The target is a nucleotidyltransferase domain-containing protein from an archaeon.

Target sequence: MSEKIKEVILDTARKYNVEVEKIILFGSRAKGDHKKGSDWDIMVVTKNEIRNEDEDKFWMEIDKKLVELGIIPELIVVPKEIFEKHKRPAYVFYYAEKEGTVLYQD

Starting nanobody, numbered sequentially along the chain: QVQLQESGGGLVQPGGSLRLSCAASGDISNAFLWGWYRQSPGKQRELVATIFRGGGKIHVYSVKGRFTISRENAKNAWYLQMNSLKPEDTGVYYCHAITRKGGNSWGQGTQVTVSS

In silico complex, binder last:
């Protein structure tokens, strides 16, 4: 399943000319304490900021394709600059990286 | 400069509910994220919940299933619905945003007290 998630995200990124830095699976799925039907918490760190209208299309297509695979995704798309600037203890980016599983790193 | 102001805090019994609101003085509709943090006396401010541009939501484990973050599309406002409150939820709650320029915006805080 993780390989399929990675493939969907990277294929969609190519379609929308989005450069992906990192994909992180986090939350209950990453900790192994999830229940059946639990959300898949997924953070996509992009190399550059995406224009809002292009980001919405990128995000929505990934969501649709993952739902077709039987996944309930909680997608987060964040530029690398923002991710790194705000990766501090007690912030969501720190916890996502520390507690998560990296599915892809460019 | 965007200014944030919380409302909806107060005293409530264990098991009760509160709804916090955050109002912004300027347009923050294109921020990267909108969130809620809390701070108990003698502790550091900690994440409670975040909603990201695109709609993705994160709630920390201690509040998942009890608290719900939401954002109203037509307003510069977001909310924290707090159900099944416990004494350990007591603290000052701050709304937060990371603006388009990547800077932090913080509210002044609203007290939430859960006590018999």
């Amino acid at each position: 399943m993780s390989e399929k998630i990675k493939e969907v995200i990277l294929d969609t990124a190519r379609k929308y000319n989005v450069e992906v830095e990192k994909i992180i699976l986090f939350g209950s799925r990453a900790k192994g304490d999830h229940k059946k039907g639990s959300d898949w918490d997924i953070m996509v760190v992009t190399k550059n900021e995406i224009r809002n209208e292009d980001e919405d299309k990128f995000w929505m297509e990934i969501d649709k394709k993952l739902v077709e695979l039987g996944i309930i995704p909680e997608l987060i798309v964040v530029p690398k600059e923002i991710f790194e600037k705000h990766k501090r203890p007690a912030y969501v980016f720190y916890y996502a990286e520390k507690e998560g599983t990296v599915l892809y790193q460019d | 400069q965007v200014q944030l102001q919380e409302s909806g805090g107060g005293l409530v019994q264990p098991g009760g509910s509160l709804r916090l609101s955050c109002a912004a003085s300027g347009d923050i509709s294109n921020a990267f994220l909108w969130g809620w943090y809390r701070q108990s006396p003698g502790k550091q401010r900690e994440l409670v919940a975040t909603i990201f541009r695109g709609g993705g939501k994160i709630h920390v484990y201690s509040v998942k299933g009890r608290f719900t973050i939401s954002r109203e599309n037509a307003k510069n406002a977001w909310y924290l619905q707090m159900n099944s409150l416990k004494p350990e939820d007591t603290g000052v709650y701050y709304c937060h945003a990371i603006t388009r320029k990547g800077g932090n915006s913080w509210g002044q805080g609203t007290q939430v007290t859960v006590s018999s």

All structures and effects described here are computed predictions, without experimental confirmation.

The first mutant combines K57→T in CDR2 with N104→E in CDR3 and is predicted to bind more tightly than the starting nanobody. T57 keeps the backbone hydrogen bond to target E74 and adds another. Whereas N104 only grazes target H86, R88 and Y91, E104 packs against H86 and Y91, hydrogen-bonds to Y91 and forms a salt bridge with R88. Either replacement could account for the gain, and both enter the running best.

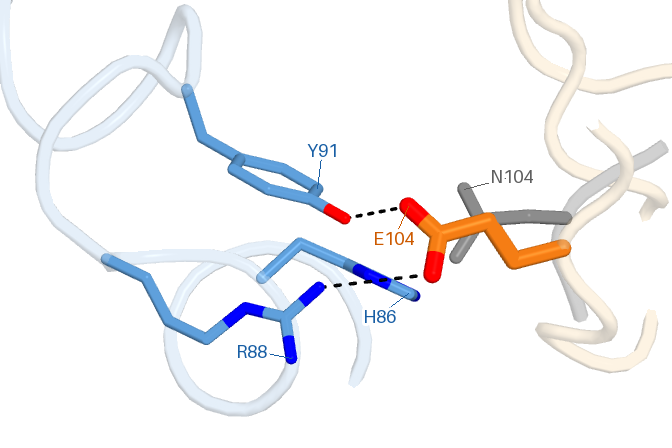
N104→E beside target H86, R88 and Y91, with the old side chain in gray, the new one in orange and target residues in blue. Throughout, dashed lines are the polar contacts of just the one model drawn; the discussion ignores those that don't recur across predictions.

With R53→K in CDR2 and H96→M in CDR3, the modelled interface deteriorates. R53 hydrogen-bonds to target N52 and pairs with E55, while K53 only rests against target W59. Position 96 remains marginal to target Y91. The lost polar contacts are a plausible cause, although the replacements are not separated. Neither is kept.

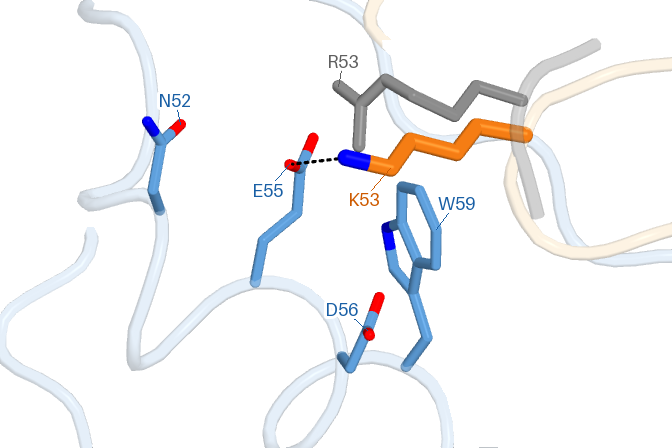
R53→K with target N52, E55, D56 and W59.

The pairing of G56→Y in CDR2 with G102→A in CDR3 has a strongly negative predicted effect. Where G56 makes little contact, Y56 packs against target F26, D41, E74 and I76 and hydrogen-bonds to D41. However, neighboring binder T57 loses its hydrogen bonds to E74, and A102 lacks the backbone bonds that G102 makes to target K85 and H86. The tyrosine may displace its loop, but either replacement could be responsible, and both are dropped.

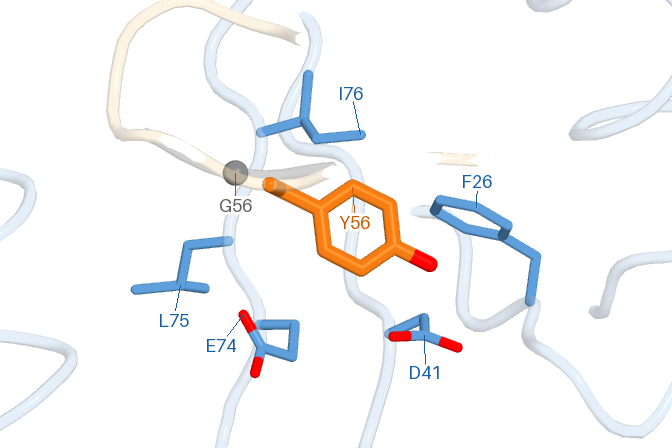
G56→Y with target F26, D41, E74, L75 and I76.

F52→I in CDR2 is predicted to impair binding. F52 lies against target I76, V92 and F93, whereas I52 reaches I76 and V77. Binder residues 58 and 59 gain contacts, but N30 and R53 lose their hydrogen bonds to target N52. A smaller, branched side chain apparently cannot span this hydrophobic patch as the ring does, and F52 stays.

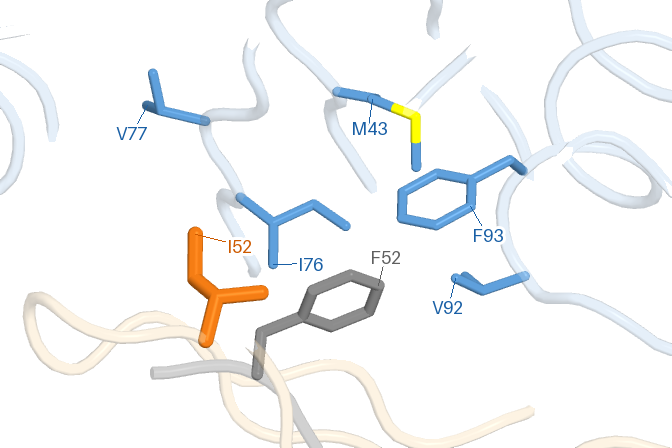
F52→I with target M43, I76, V77, V92 and F93.

The mutant carrying E104→L is predicted to bind more weakly than the running best. Leucine can form neither the salt bridge to target R88 nor the hydrogen bond to Y91, and it finds no stable contact of its own. New packing of binder H96 and I98 against Y91 does not compensate. This suggests that the carboxylate matters here, and E104 is retained.

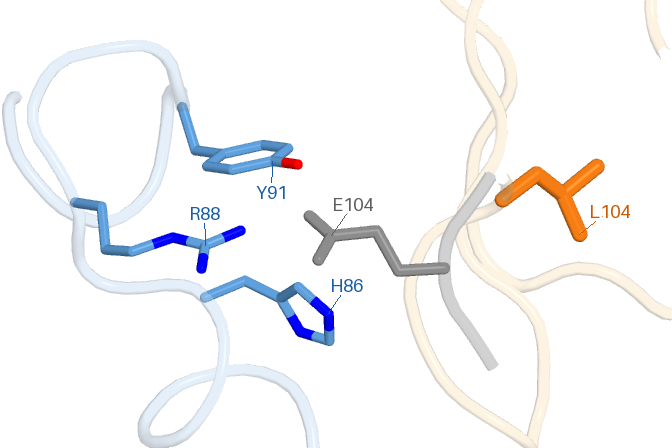
E104→L with target H86, R88 and Y91.

Combining F52→M with R100→Y in CDR3 gives a negative predicted effect. Like isoleucine, M52 contacts target I76 and V77 and leaves V92 and F93. R100 forms salt bridges with target E49 and E55 and hydrogen bonds to N52 and the I50 backbone. Y100 trades these for packing against E49 and P79 and a hydrogen bond to E55. Losing the ring and losing the charge may both contribute, so the running best stands.

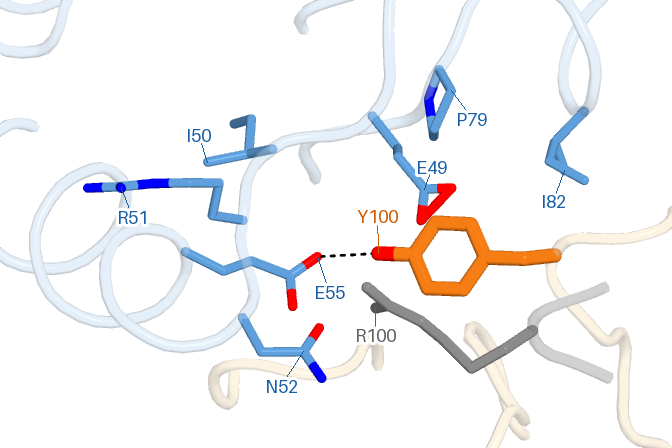
R100→Y with target E49, I50, N52, E55 and P79 among the surrounding residues.

F52→L is predicted to impair binding severely and is discarded. The mutant cannot be placed reliably on the target, so no new contacts can be compared with those of F52 on target I76, V92 and F93. Together with the isoleucine and methionine mutants, it suggests that hydrophobicity alone is insufficient at this position.

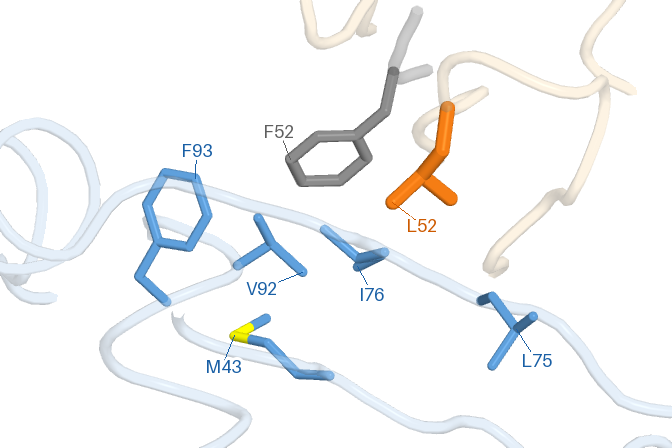
F52→L with target M43, L75, I76, V92 and F93.

When I58→L is made in CDR2, the modelled interface deteriorates. L58 still packs against target F26 and V92 but loses I76, and binder T57 and R53 give up hydrogen bonds to target E74 and N52, respectively. Since the two side chains are isomers, the difference probably lies in shape. I58 is kept.

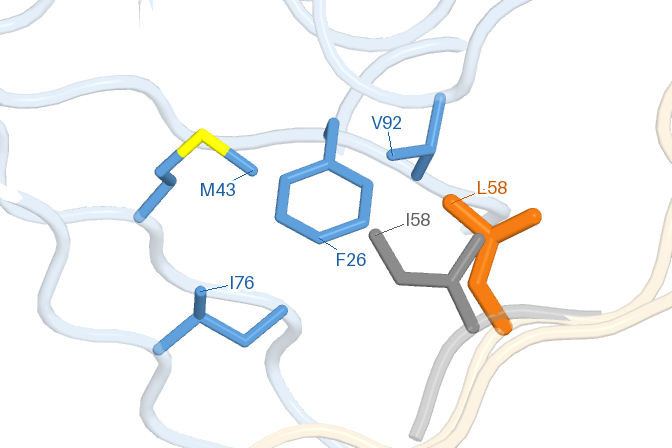
I58→L with target F26, M43, I76 and V92.

G102→Q is predicted to improve binding. The backbone hydrogen bonds from G102 to target K85 and H86 disappear, and Q102 has no persistent partner. Elsewhere, binder F32 gains packing against target E49 and R53 bonds to the backbone of target N52, while binder Y61 leaves target S28. The local contacts do not explain the gain, which may be indirect. Q102 joins the running best.

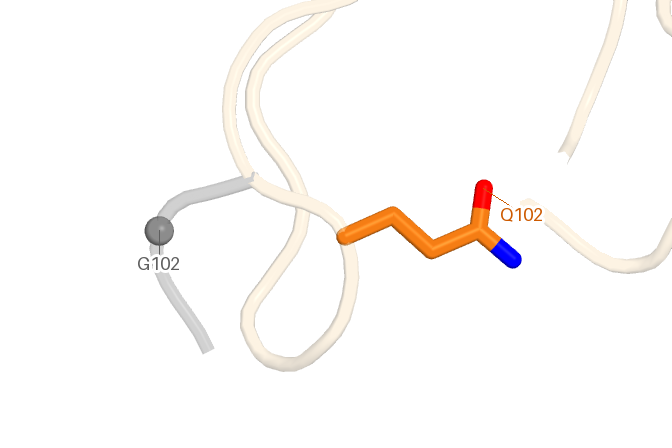
G102→Q, with the old binder laid onto the new pose and no target residue close enough to be drawn.

For I98→V in CDR3, the predicted effect is negative. Both residues pack against target H86, so the contacts offer no clear explanation. Valine is shorter by one carbon and may fill the space less completely. The running best keeps I98.

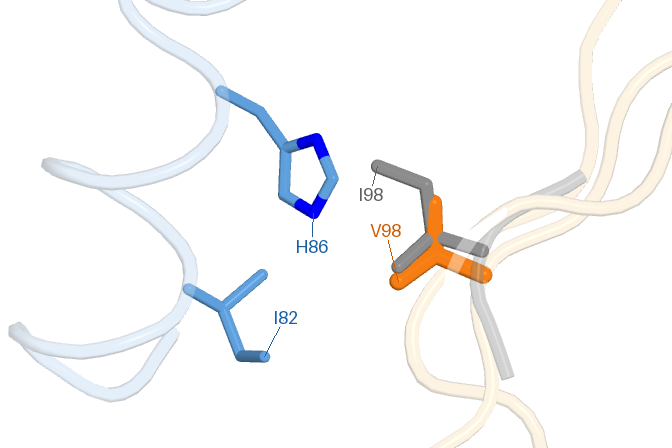
I98→V with target I82 and H86.

The mutant with F52→Y and T57→L is predicted to bind far more weakly and is set aside. No reliable binding arrangement emerges. Tyrosine would bring a hydroxyl toward the hydrophobic patch of target I76, V92 and F93, and leucine cannot offer a side-chain hydrogen bond to target E74. Either change could be the cause.

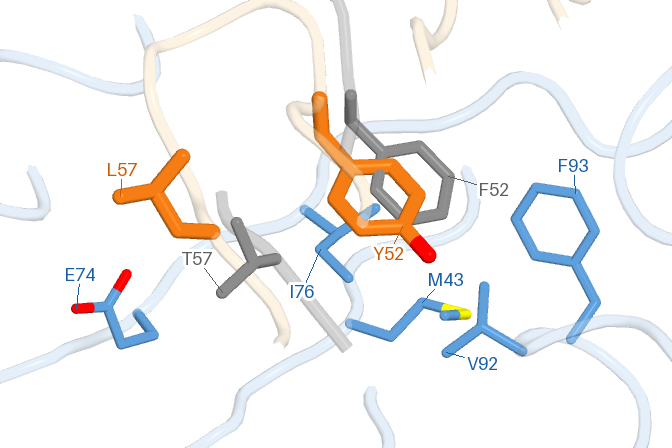
F52→Y and T57→L with target M43, E74, I76, V92 and F93.

With G54→H in CDR2, the modelled interface improves. G54 only brushes target W59, whereas H54 packs against W59 and E55 and hydrogen-bonds to D56. The imidazole, being both aromatic and polar, appears well suited to a tryptophan beside acidic residues. Although binder R53 loses its hydrogen bonds to target N52, H54 is carried forward.

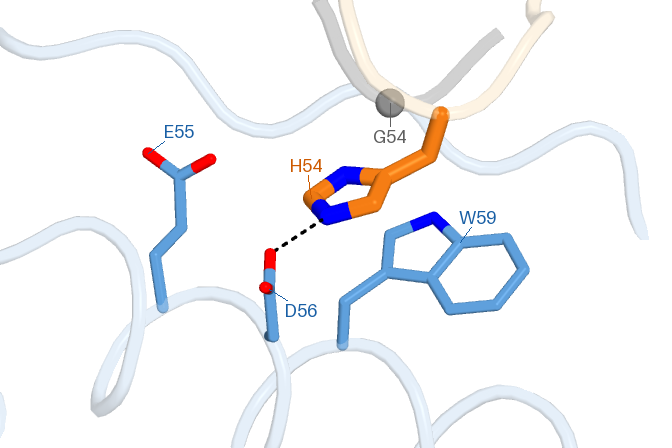
G54→H with target E55, D56 and W59.

I98→L is predicted to impair binding. In the running best, I98 touches both target I82 and H86, but L98 reaches only H86. Binder Y37 also loses its hydrogen bond to the backbone of target V92. As with valine, a less exact fit is the likely cause, and isoleucine remains.

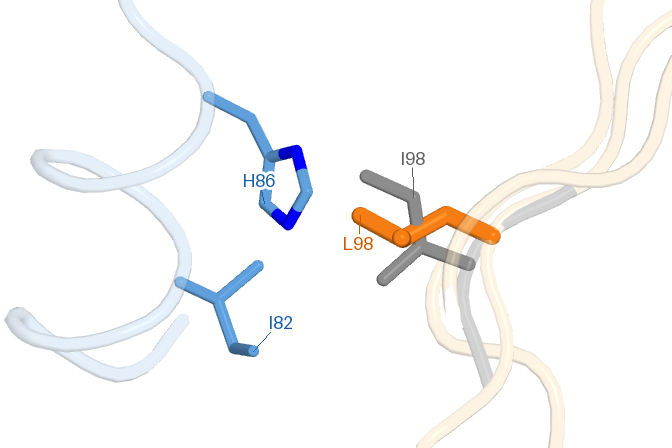
I98→L with target I82 and H86.

R100→Y, now made alone, has a strongly negative predicted effect. Y100 hydrogen-bonds to target E49 and packs against E49 and I82, but the salt bridge with E49 and the hydrogen bond to target N52 are gone. Binder F32 also loses contact with E49. A neutral ring appears to be a poor substitute for a positive charge on this acidic surface, and R100 is retained.

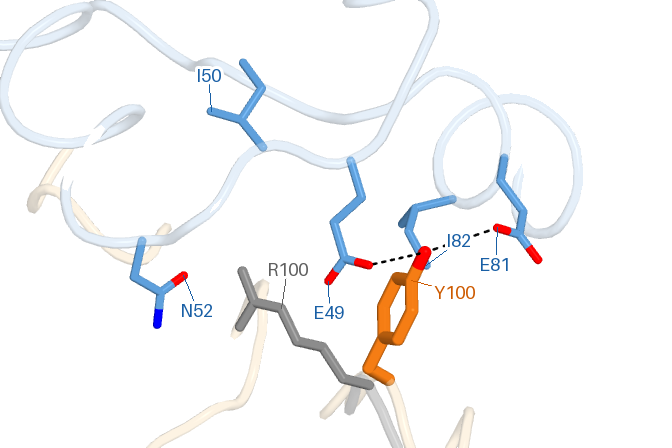
R100→Y with target E49, I50, N52, E81 and I82.

Together, R53→K and I98→L are predicted to weaken binding. Here K53 preserves the salt bridges with target E55 and D56 and hydrogen-bonds to N52, although binder R100 loses its own bond to that residue. L98 again misses target I82. Because I98→L is unfavorable alone, the lysine cannot be assigned the loss. Neither replacement is adopted.

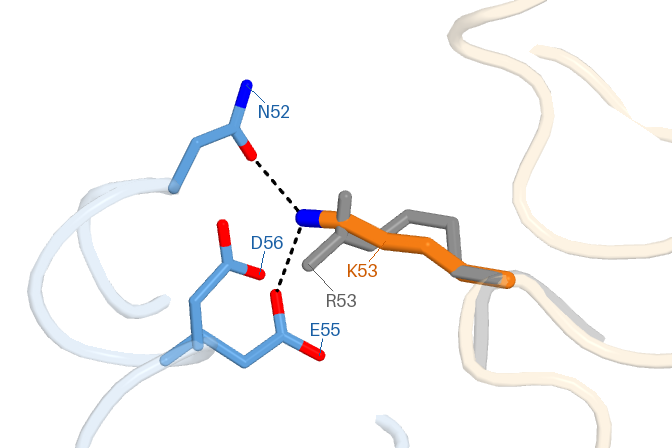
R53→K with target N52, E55 and D56.

With F32→L in CDR1 and I58→V, the modelled interface deteriorates. F32 covers target E49, P79 and I82, of which L32 retains only I82. V58 keeps target F26, V92 and Y95 but, like L58, loses I76. Both smaller side chains give up packing, and their contributions cannot be separated. The running best is unchanged.

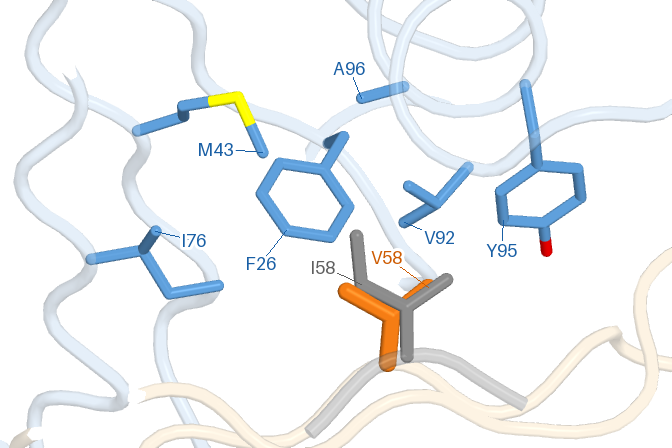
I58→V with target F26, M43, I76, V92, Y95 and A96.

The best design overall carries G54→H, K57→T, G102→Q and N104→E. It has a confidently modelled interface and is predicted to bind far more tightly than the starting nanobody.

Final sequence: QVQLQESGGGLVQPGGSLRLSCAASGDISNAFLWGWYRQSPGKQRELVATIFRHGGTIHVYSVKGRFTISRENAKNAWYLQMNSLKPEDTGVYYCHAITRKQGESWGQGTQVTVSS

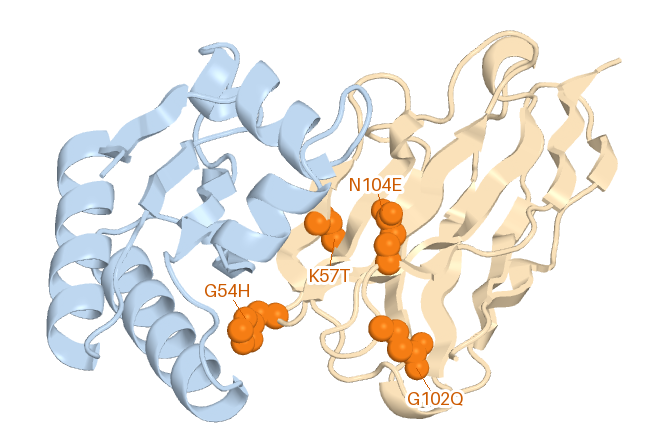
The final complex, with the target in pale blue, the binder in pale orange and side chains that differ from the start as orange spheres.

Against this target, the predictions favor closely fitted hydrophobic side chains flanked by complementary charges. Binder F52 and I58 cover the patch formed by target F26, I76, V92, F93 and Y95, with phenylalanine preferred at 52 and isoleucine at 58. I98 fits against target I82 and H86, and F32 against P79 and I82, although F32 is never varied alone. Framework residues Y37, L47 and W106 pack around target Y91, and their alternatives are untested.

At the polar edges, the predictions favor arginine at binder position 100 for target E49, glutamate at 104 for target R88, and histidine at 54 for target E55, D56 and W59. Binder R53 and T57 supply further partners for the target's acidic residues, though their individual contributions are not isolated. Glutamine is favored at 102 without a direct contact to explain it. The changes to avoid are aliphatic residues at 52, even conservative replacements of I58 or I98, and removal of the charge at 100 or 104.